Client: This site on a VOC family protein mixes acidic, basic and aromatic side chains, so a binder has to accommodate both charges and oily rings. How does my minibinder approach that?

The target is: MISLQTPKHAISQICIVCYDIDKTMYEYSKRLGWGPWKVYDHSAPMLHDTYLRGEPTEFSMLGAETTVGGIGFELIQPTGGKNIYQEFLDEKGEGVQHIAVMKHSSEDSDALIADVDAPRLMGGKIGESIEFYYLETNPTLKIVIESGTGHAIDLQPVRTFSL

The starting binder is: SAEEEAKKLLEKGKELNKDPDKKIKKSEYLKLKQAVMDLINNESPDEDLADELMDMLDKLRGHVNEND

Predicted complex (target, then binder):
């Protein structure tokens, strides 16, 4: 029997940055039948210890999340402060901004960071147990990689949506 | 009915956008958007009406005072 190769760093999520998560969520639900969605408001004080390119930086965003074929799908609408989501919108408009490779331990996170050989671009913490960060992988991988520990979906959504 | 409520929300949108020289207060826009999303999520109005509601919101967004 031929053994299939399991990747060291597996994709867990694709993220689109958009101007209006409600409009975008509706379009995906209508045209592709996606959902149900959970919508989260990530802002202070729950979102904290945030930074951008090494500088403490306060920002906020709405996130809408669903699962499609075992892969997470996230929509992000920035709502305030300096952040890479707003930079993407300003430079390129709406589109796929990052993929996530989430880890379950600091050891696995360190291995990812070492393997991609890219500095942390932006990041922060949510509540007591969730950390996220973005890696400056565009020069090599042509897309931003998000990673971290914990899952934003473990937080209480502010609303849900389905068609 | 969901269709009656959808039409009431469409009329509300027309009222908010009645004066083209006056920007829409952000809080009023967000309140209307929430009502539309709740209606679609909870009551499943006719698809054409849901589309019309979403198109209305999209048009209003360009007239909102973002600095409220």
């Amino acid at each position: 029997m031929i053994s299939l190769q399991t990747p060291k760093h597996a994709i867990s999520q694709i993220c689109i940055v958009c101007y209006d998560i409600d409009k975008t969520m509706y379009e995906y639900s209508k045209r592709l039948g996606w959902g149900p969605w959970k919508v989260y408001d990530h802002s202070a004080p729950m979102l904290h210890d945030t930074y951008l390119r090494g500088e403490p930086t306060e920002f906020s965003m709405l996130g809408a999340e669903t699962t499609v074929g075992g892969i997470g799908f996230e929509l992000i609408q920035p709502t305030g402060g300096k952040n890479i989501y707003q930079e993407f919108l300003d430079e390129k408009g709406e589109g796929v901004q990052h993929i996530a490779v989430m880890k379950h331990s600091s050891e696995d996170s360190d291995a990812l960071i070492a393997d991609v050989d890219a500095p942390r671009l932006m990041g922060g913490k949510i509540g007591e147990s969730i950390e996220f960060y973005y890696l400056e992988t565009n020069p090599t991988l042509k897309i931003v990689i998000e990673s971290g520990t914990g899952h934003a979906i473990d937080l209480q959504p502010v609303r849900t949506f389905s068609l | 009915s969901a269709e009656e409520e959808a039409k009431k929300l469409l009329e509300k949108g027309k009222e908010l956008n009645k004066d083209p020289d006056k920007k829409i207060k952000k809080s009023e826009y967000l309140k209307l958007k929430q009502a539309v999303m709740d209606l679609i999520n909870n009551e499943s109005p006719d698809e054409d009406l849901a589309d019309e509601l979403m198109d209305m919101l999209d048009k209003l967004r360009g007239h909102v005072n973002e600095n409220d």

Consultant: Its second and third helices face the target's D20, D22, K23, Y26 and K30, along with F161 near the chain's end. Structures and outcomes here are all computed, and no experiment backs them.

Client: What happens with N41S? The binder's N41 rests against target F161 and hydrogen-bonds to the backbone of S162.

Consultant: It gives a predicted gain and becomes the best design so far. Serine keeps both interactions, while binder D51 loses some contact with target Y26 and K30, and binder R61 loses its salt bridge to D20. A smaller polar group may fit more easily, but the contacts don't explain the gain.

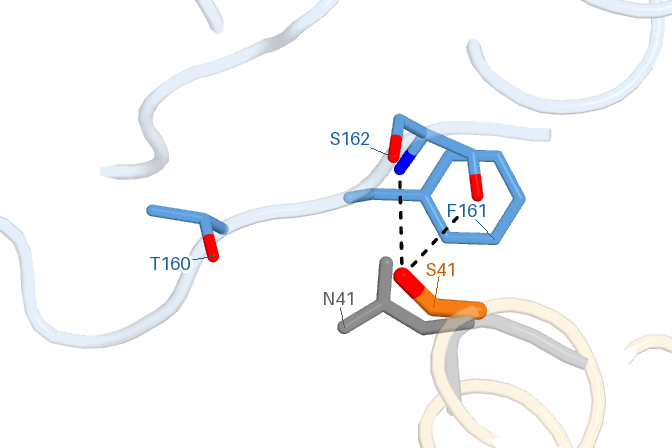
N41S near target T160, F161 and S162, with the old side chain gray, the new one orange and target residues blue. In every panel, a dashed line is a polar contact in that particular model; the text follows the consensus of the predictions, so the two can differ.

Client: Keeping S41, what about D51F? The aspartate hydrogen-bonds to target Y26 and pairs with K30.

Consultant: That is a predicted loss. Phenylalanine only grazes Y26, and binder I40 and A50 lose touch with that ring too. This spot probably needs a polar partner for the target.

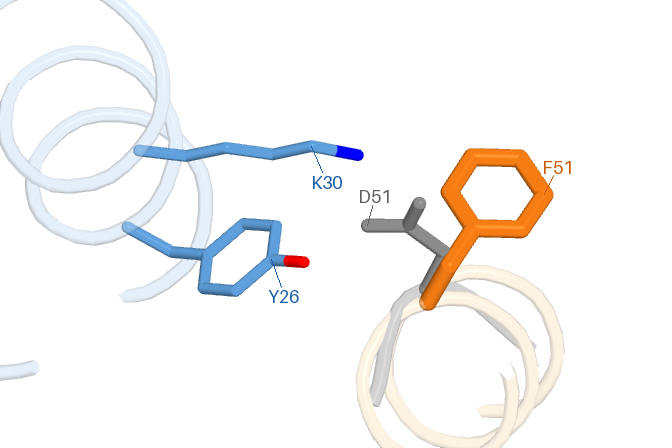
D51F with target Y26 and K30.

Client: In R61I, the outgoing arginine lies against target D20 and hydrogen-bonds to the backbone of Y19. How does it fare?

Consultant: The prediction is a loss. Isoleucine hardly reaches D20, and its short hydrocarbon side chain seems to offer little to this acidic loop.

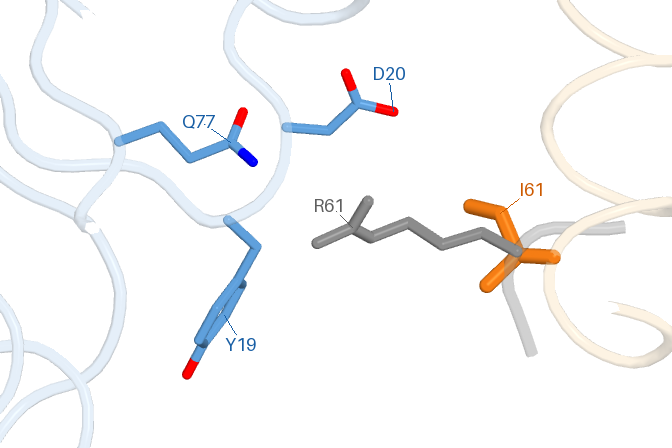
R61I with target Y19, D20 and Q77.

Client: And S44K? That serine sits in a binder loop, with no lasting target contact.

Consultant: A gain is predicted, making N41S/S44K the best design so far. Lysine hydrogen-bonds to target S162, including its backbone, and leans against L163. The salt bridge from binder R61 to D20 also returns. Length likely helps, letting the lysine reach the target's tail from the loop.

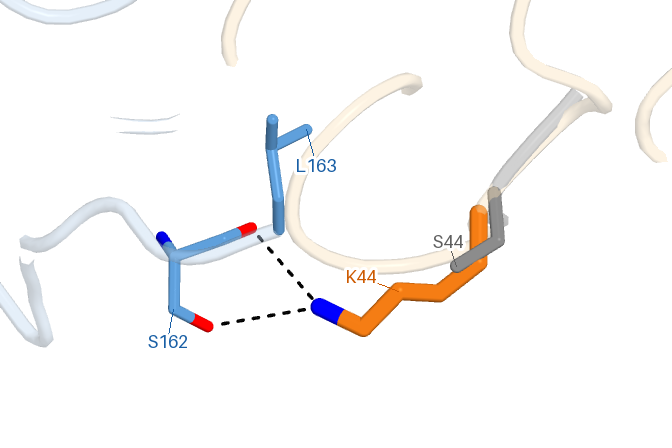
S44K with target S162 and L163.

Client: With both swaps carried forward, what does M54A do? The methionine, on the third helix, touches target K23 and Y26.

Consultant: It brings a large predicted loss. Alanine still meets Y26 but misses K23, while binder A50 leaves Y26 and E47 no longer nestles against K30. Methionine probably fills space along the target helix and steadies the neighboring contacts.

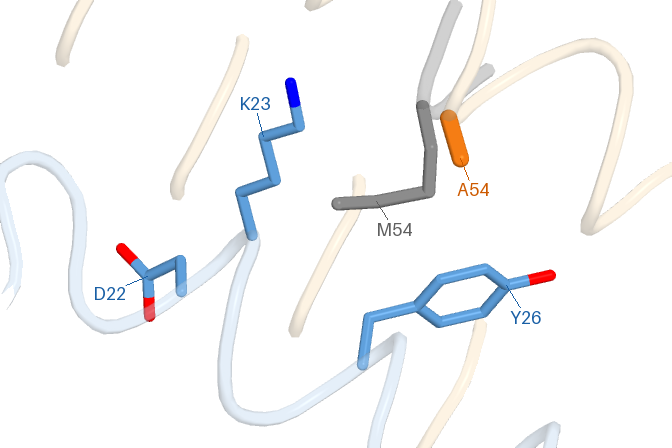
M54A with target D22, K23 and Y26.

Client: What about L60M, at a third-helix leucine that makes no consistent contact with the target?

Consultant: The prediction is essentially unchanged, so leucine stays. Methionine doesn't engage the target either, and exchanging similar hydrophobic residues here appears harmless.

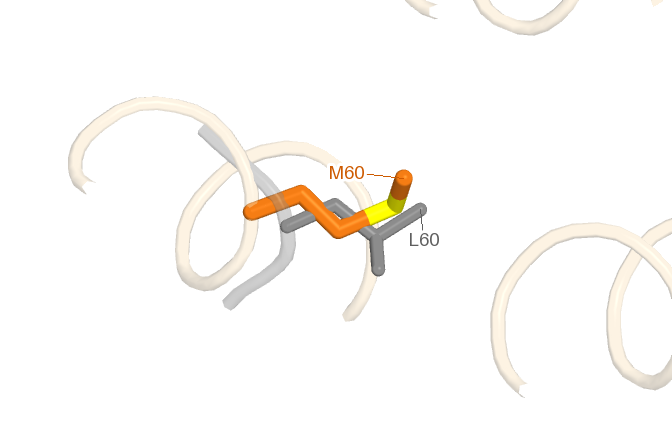
L60M, with no target residue close enough to draw.

Client: How about R61K? The arginine now touches target Y19 and D20, bonding to the former's backbone and forming a salt bridge with the latter.

Consultant: Neither gain nor loss is predicted, and arginine is retained. Lysine keeps the salt bridge but gives up Y19, and binder D58 comes near the like-charged D20. A long, positive side chain seems sufficient.

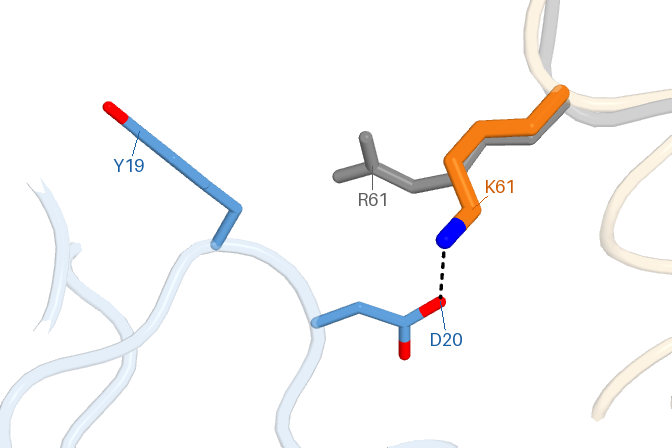
R61K with target Y19 and D20.

Client: And R61F, putting a ring in place of that arginine beside target Y19 and D20?

Consultant: This variant shows a predicted loss. Phenylalanine finds no stable contact, which suggests that bulk cannot replace a charged, hydrogen-bonding tip.

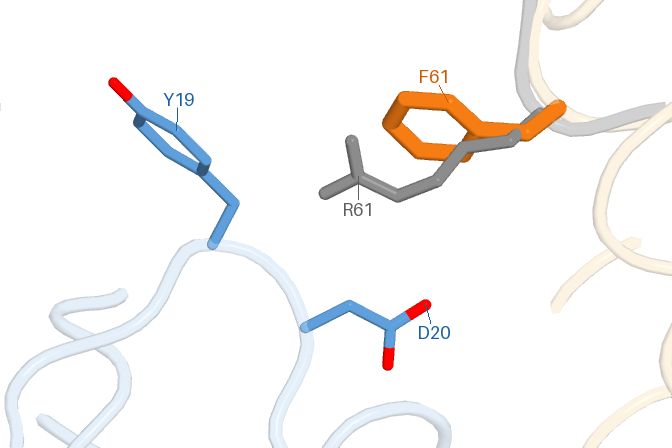
R61F with target Y19 and D20.

Client: D38S changes a second-helix aspartate that has no regular partner on the target. What follows?

Consultant: The predicted result is level, and the swap is not kept. Serine also stays clear of the target, so the charge here probably matters little to the interface.

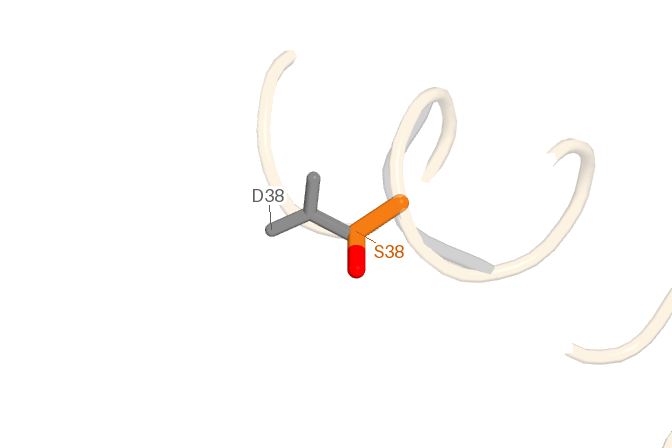
D38S, with no target residue near enough to show.

Client: What about I40M? The binder's isoleucine contacts the rings of target Y26 and F161.

Consultant: The predicted loss is large. Methionine touches the same rings, so the contacts alone don't account for it. Isoleucine's compact, branched shape may fit them better than a flexible chain does.

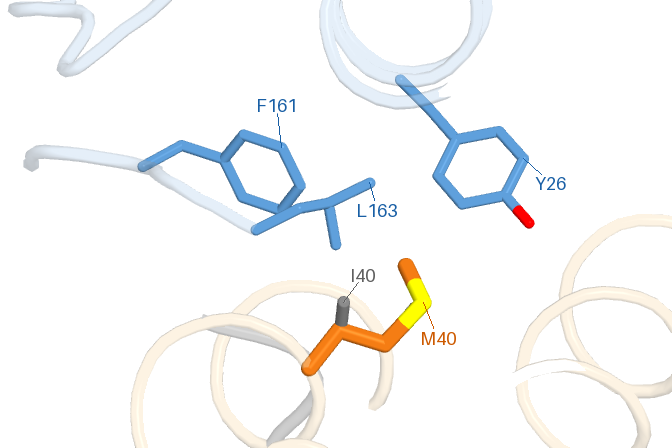
I40M with target Y26, F161 and L163.

Client: In D51Q, the aspartate being replaced has hydrogen bonds to target Y26, backbone included, and a salt bridge to K30. What is the outcome?

Consultant: It is a predicted tie, so aspartate remains. Glutamine hydrogen-bonds to Y26 and K30, although binder I40 and A50 lose Y26 and E47 loses its salt bridge to K30. Taken with D51F, this suggests that hydrogen bonding matters more here than negative charge.

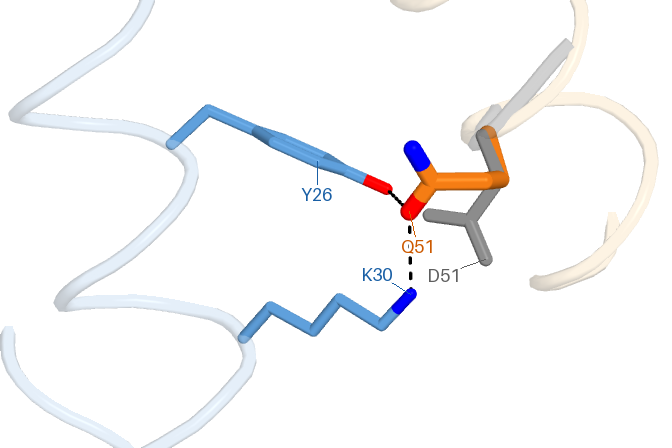
D51Q with target Y26 and K30.

Client: And K33E? This second-helix lysine forms salt bridges with target D20 and D22 and lies along D22.

Consultant: A loss is predicted. Glutamate still touches D22, but it sets a negative charge beside both aspartates, presumably turning attraction into repulsion.

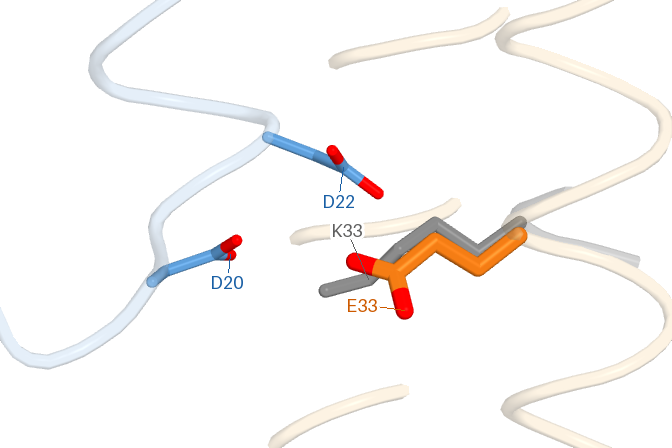
K33E with target D20 and D22.

Client: What does M37G do, where the binder's methionine spans target D22 and F161?

Consultant: It produces a large predicted loss, and the binder can no longer be placed reliably on the target. Glycine removes the side chain covering F161 and may also loosen the helix. This variant cannot separate those effects.

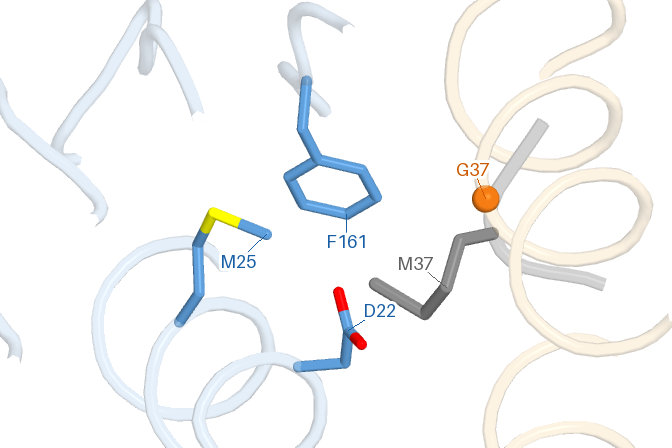
M37G with target D22, M25 and F161.

Client: How does I40T fare, again replacing the isoleucine against target Y26 and F161?

Consultant: It comes out as a predicted loss, milder than with methionine. Threonine touches both rings, but binder M54 loses target K23 and R61 loses its salt bridge to D20. Threonine is branched like isoleucine yet smaller and more polar, so both shape and hydrophobic bulk may count.

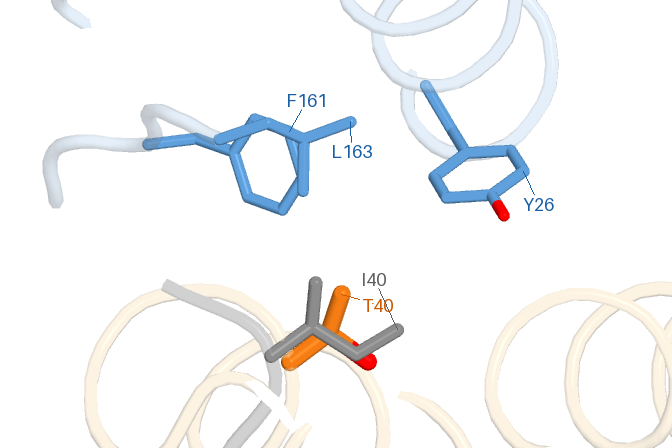
I40T with target Y26, F161 and L163.

Client: What about R61E, reversing the charge of the arginine that holds target Y19 and D20?

Consultant: That means a predicted loss. Glutamate gives up those interactions and sits near D20's like charge. Of the replacements here, only lysine matches arginine, pointing to positive charge as the useful feature.

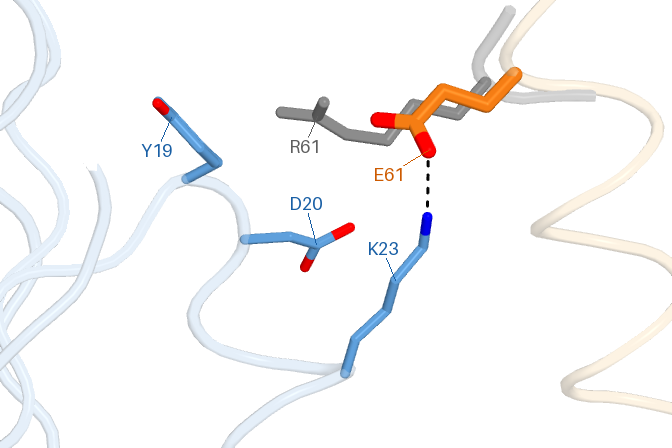
R61E with target Y19, D20 and K23.

Client: A50M enlarges a third-helix alanine that touches target Y26. What happens?

Consultant: The prediction hardly moves, and alanine stays. Methionine keeps Y26 and also reaches target L163. There appears to be room, but the extra contact brings no evident benefit.

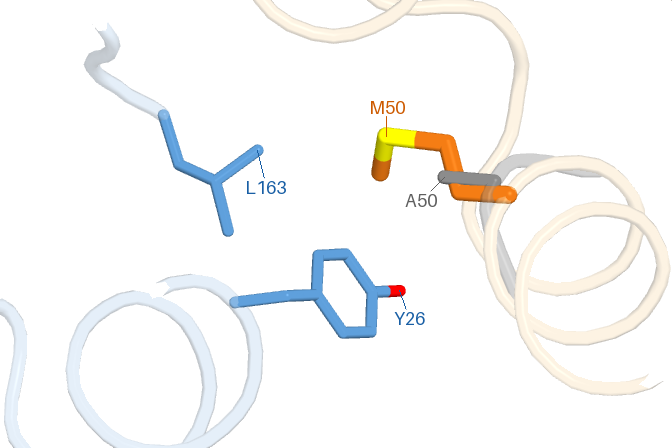
A50M with target Y26 and L163.

Client: And K33Q, at the lysine that pairs with target D20 and D22?

Consultant: Here the predicted loss is large. Glutamine touches and hydrogen-bonds to D22, but the salt bridges are gone, and binder D58 approaches the like-charged D20. A neutral hydrogen bond seems a poor substitute for the charge.

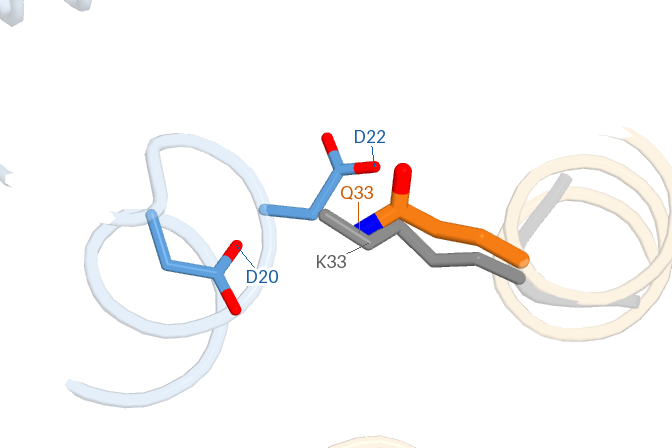
K33Q with target D20 and D22.

Client: What if K33M replaces the same lysine between target D20 and D22?

Consultant: A large loss is predicted. Methionine keeps contact with D22, and binder D55 gains a salt bridge to target K23, without making up the difference. Methionine is close to lysine in length, so the missing charged tip is the likely cause.

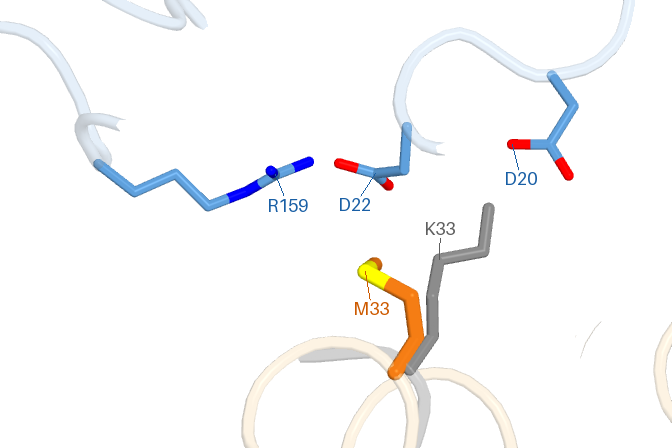
K33M with target D20, D22 and R159.

Client: And K33Y, exchanging that lysine's salt bridges to target D20 and D22 for an aromatic side chain?

Consultant: It is a large predicted loss, with no trustworthy placement of the binder. Every replacement here removes the positive charge, which probably explains the shared direction. The contacts don't explain why glutamate suffers less than the neutral residues.

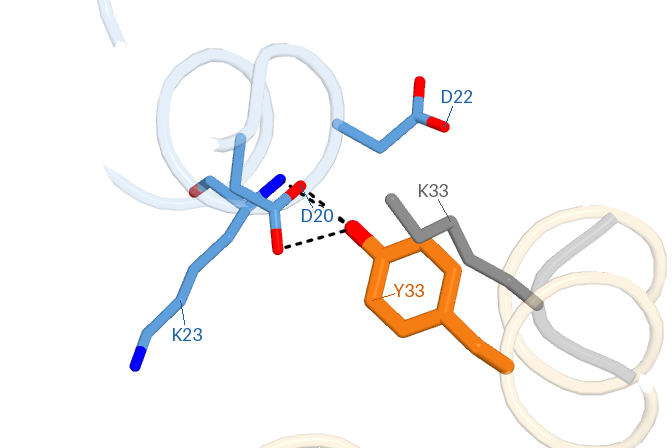
K33Y with target D20, D22 and K23.

Client: Which design is best overall?

Consultant: N41S/S44K, with a large predicted gain over the start and a confidently modelled interface.

Its sequence is: SAEEEAKKLLEKGKELNKDPDKKIKKSEYLKLKQAVMDLISNEKPDEDLADELMDMLDKLRGHVNEND

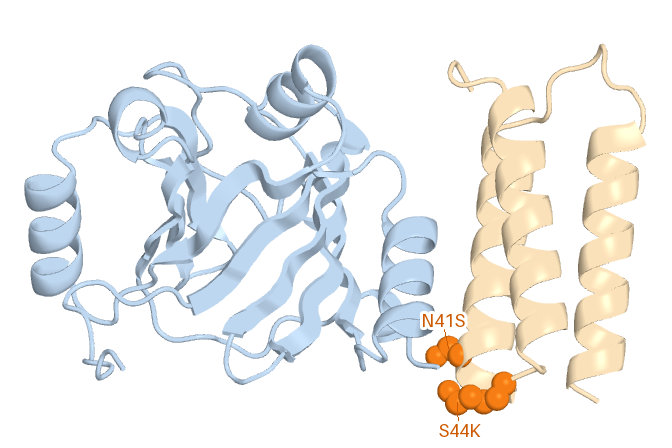
The whole final complex, with the target pale blue, the binder pale orange and the side chains that differ from the start as orange spheres.

Client: So what does this target want from a binder?

Consultant: The predictions favor positive charge facing the target's D20 and D22: lysine at binder position 33, and arginine or lysine at 61. They favor well-fitted hydrophobic side chains in the middle, with binder M37 and I40 against target F161, I40 and M54 against Y26, and M54 also along K23.

Around that core, they favor a hydrogen-bonding residue at binder position 51, aspartate or glutamine, for target Y26 and K30. At the target's tail they favor a small serine at 41 and a long lysine at 44, reaching S162 and L163. Binder positions 38, 50 and 60 tolerate the swaps tried, without predicted benefit.

The changes to avoid, on these predictions, are removing or reversing the charge at 33 or 61, cutting back the methionines at 37 and 54, trading I40 for a more flexible or more polar residue, and putting a nonpolar ring at 51.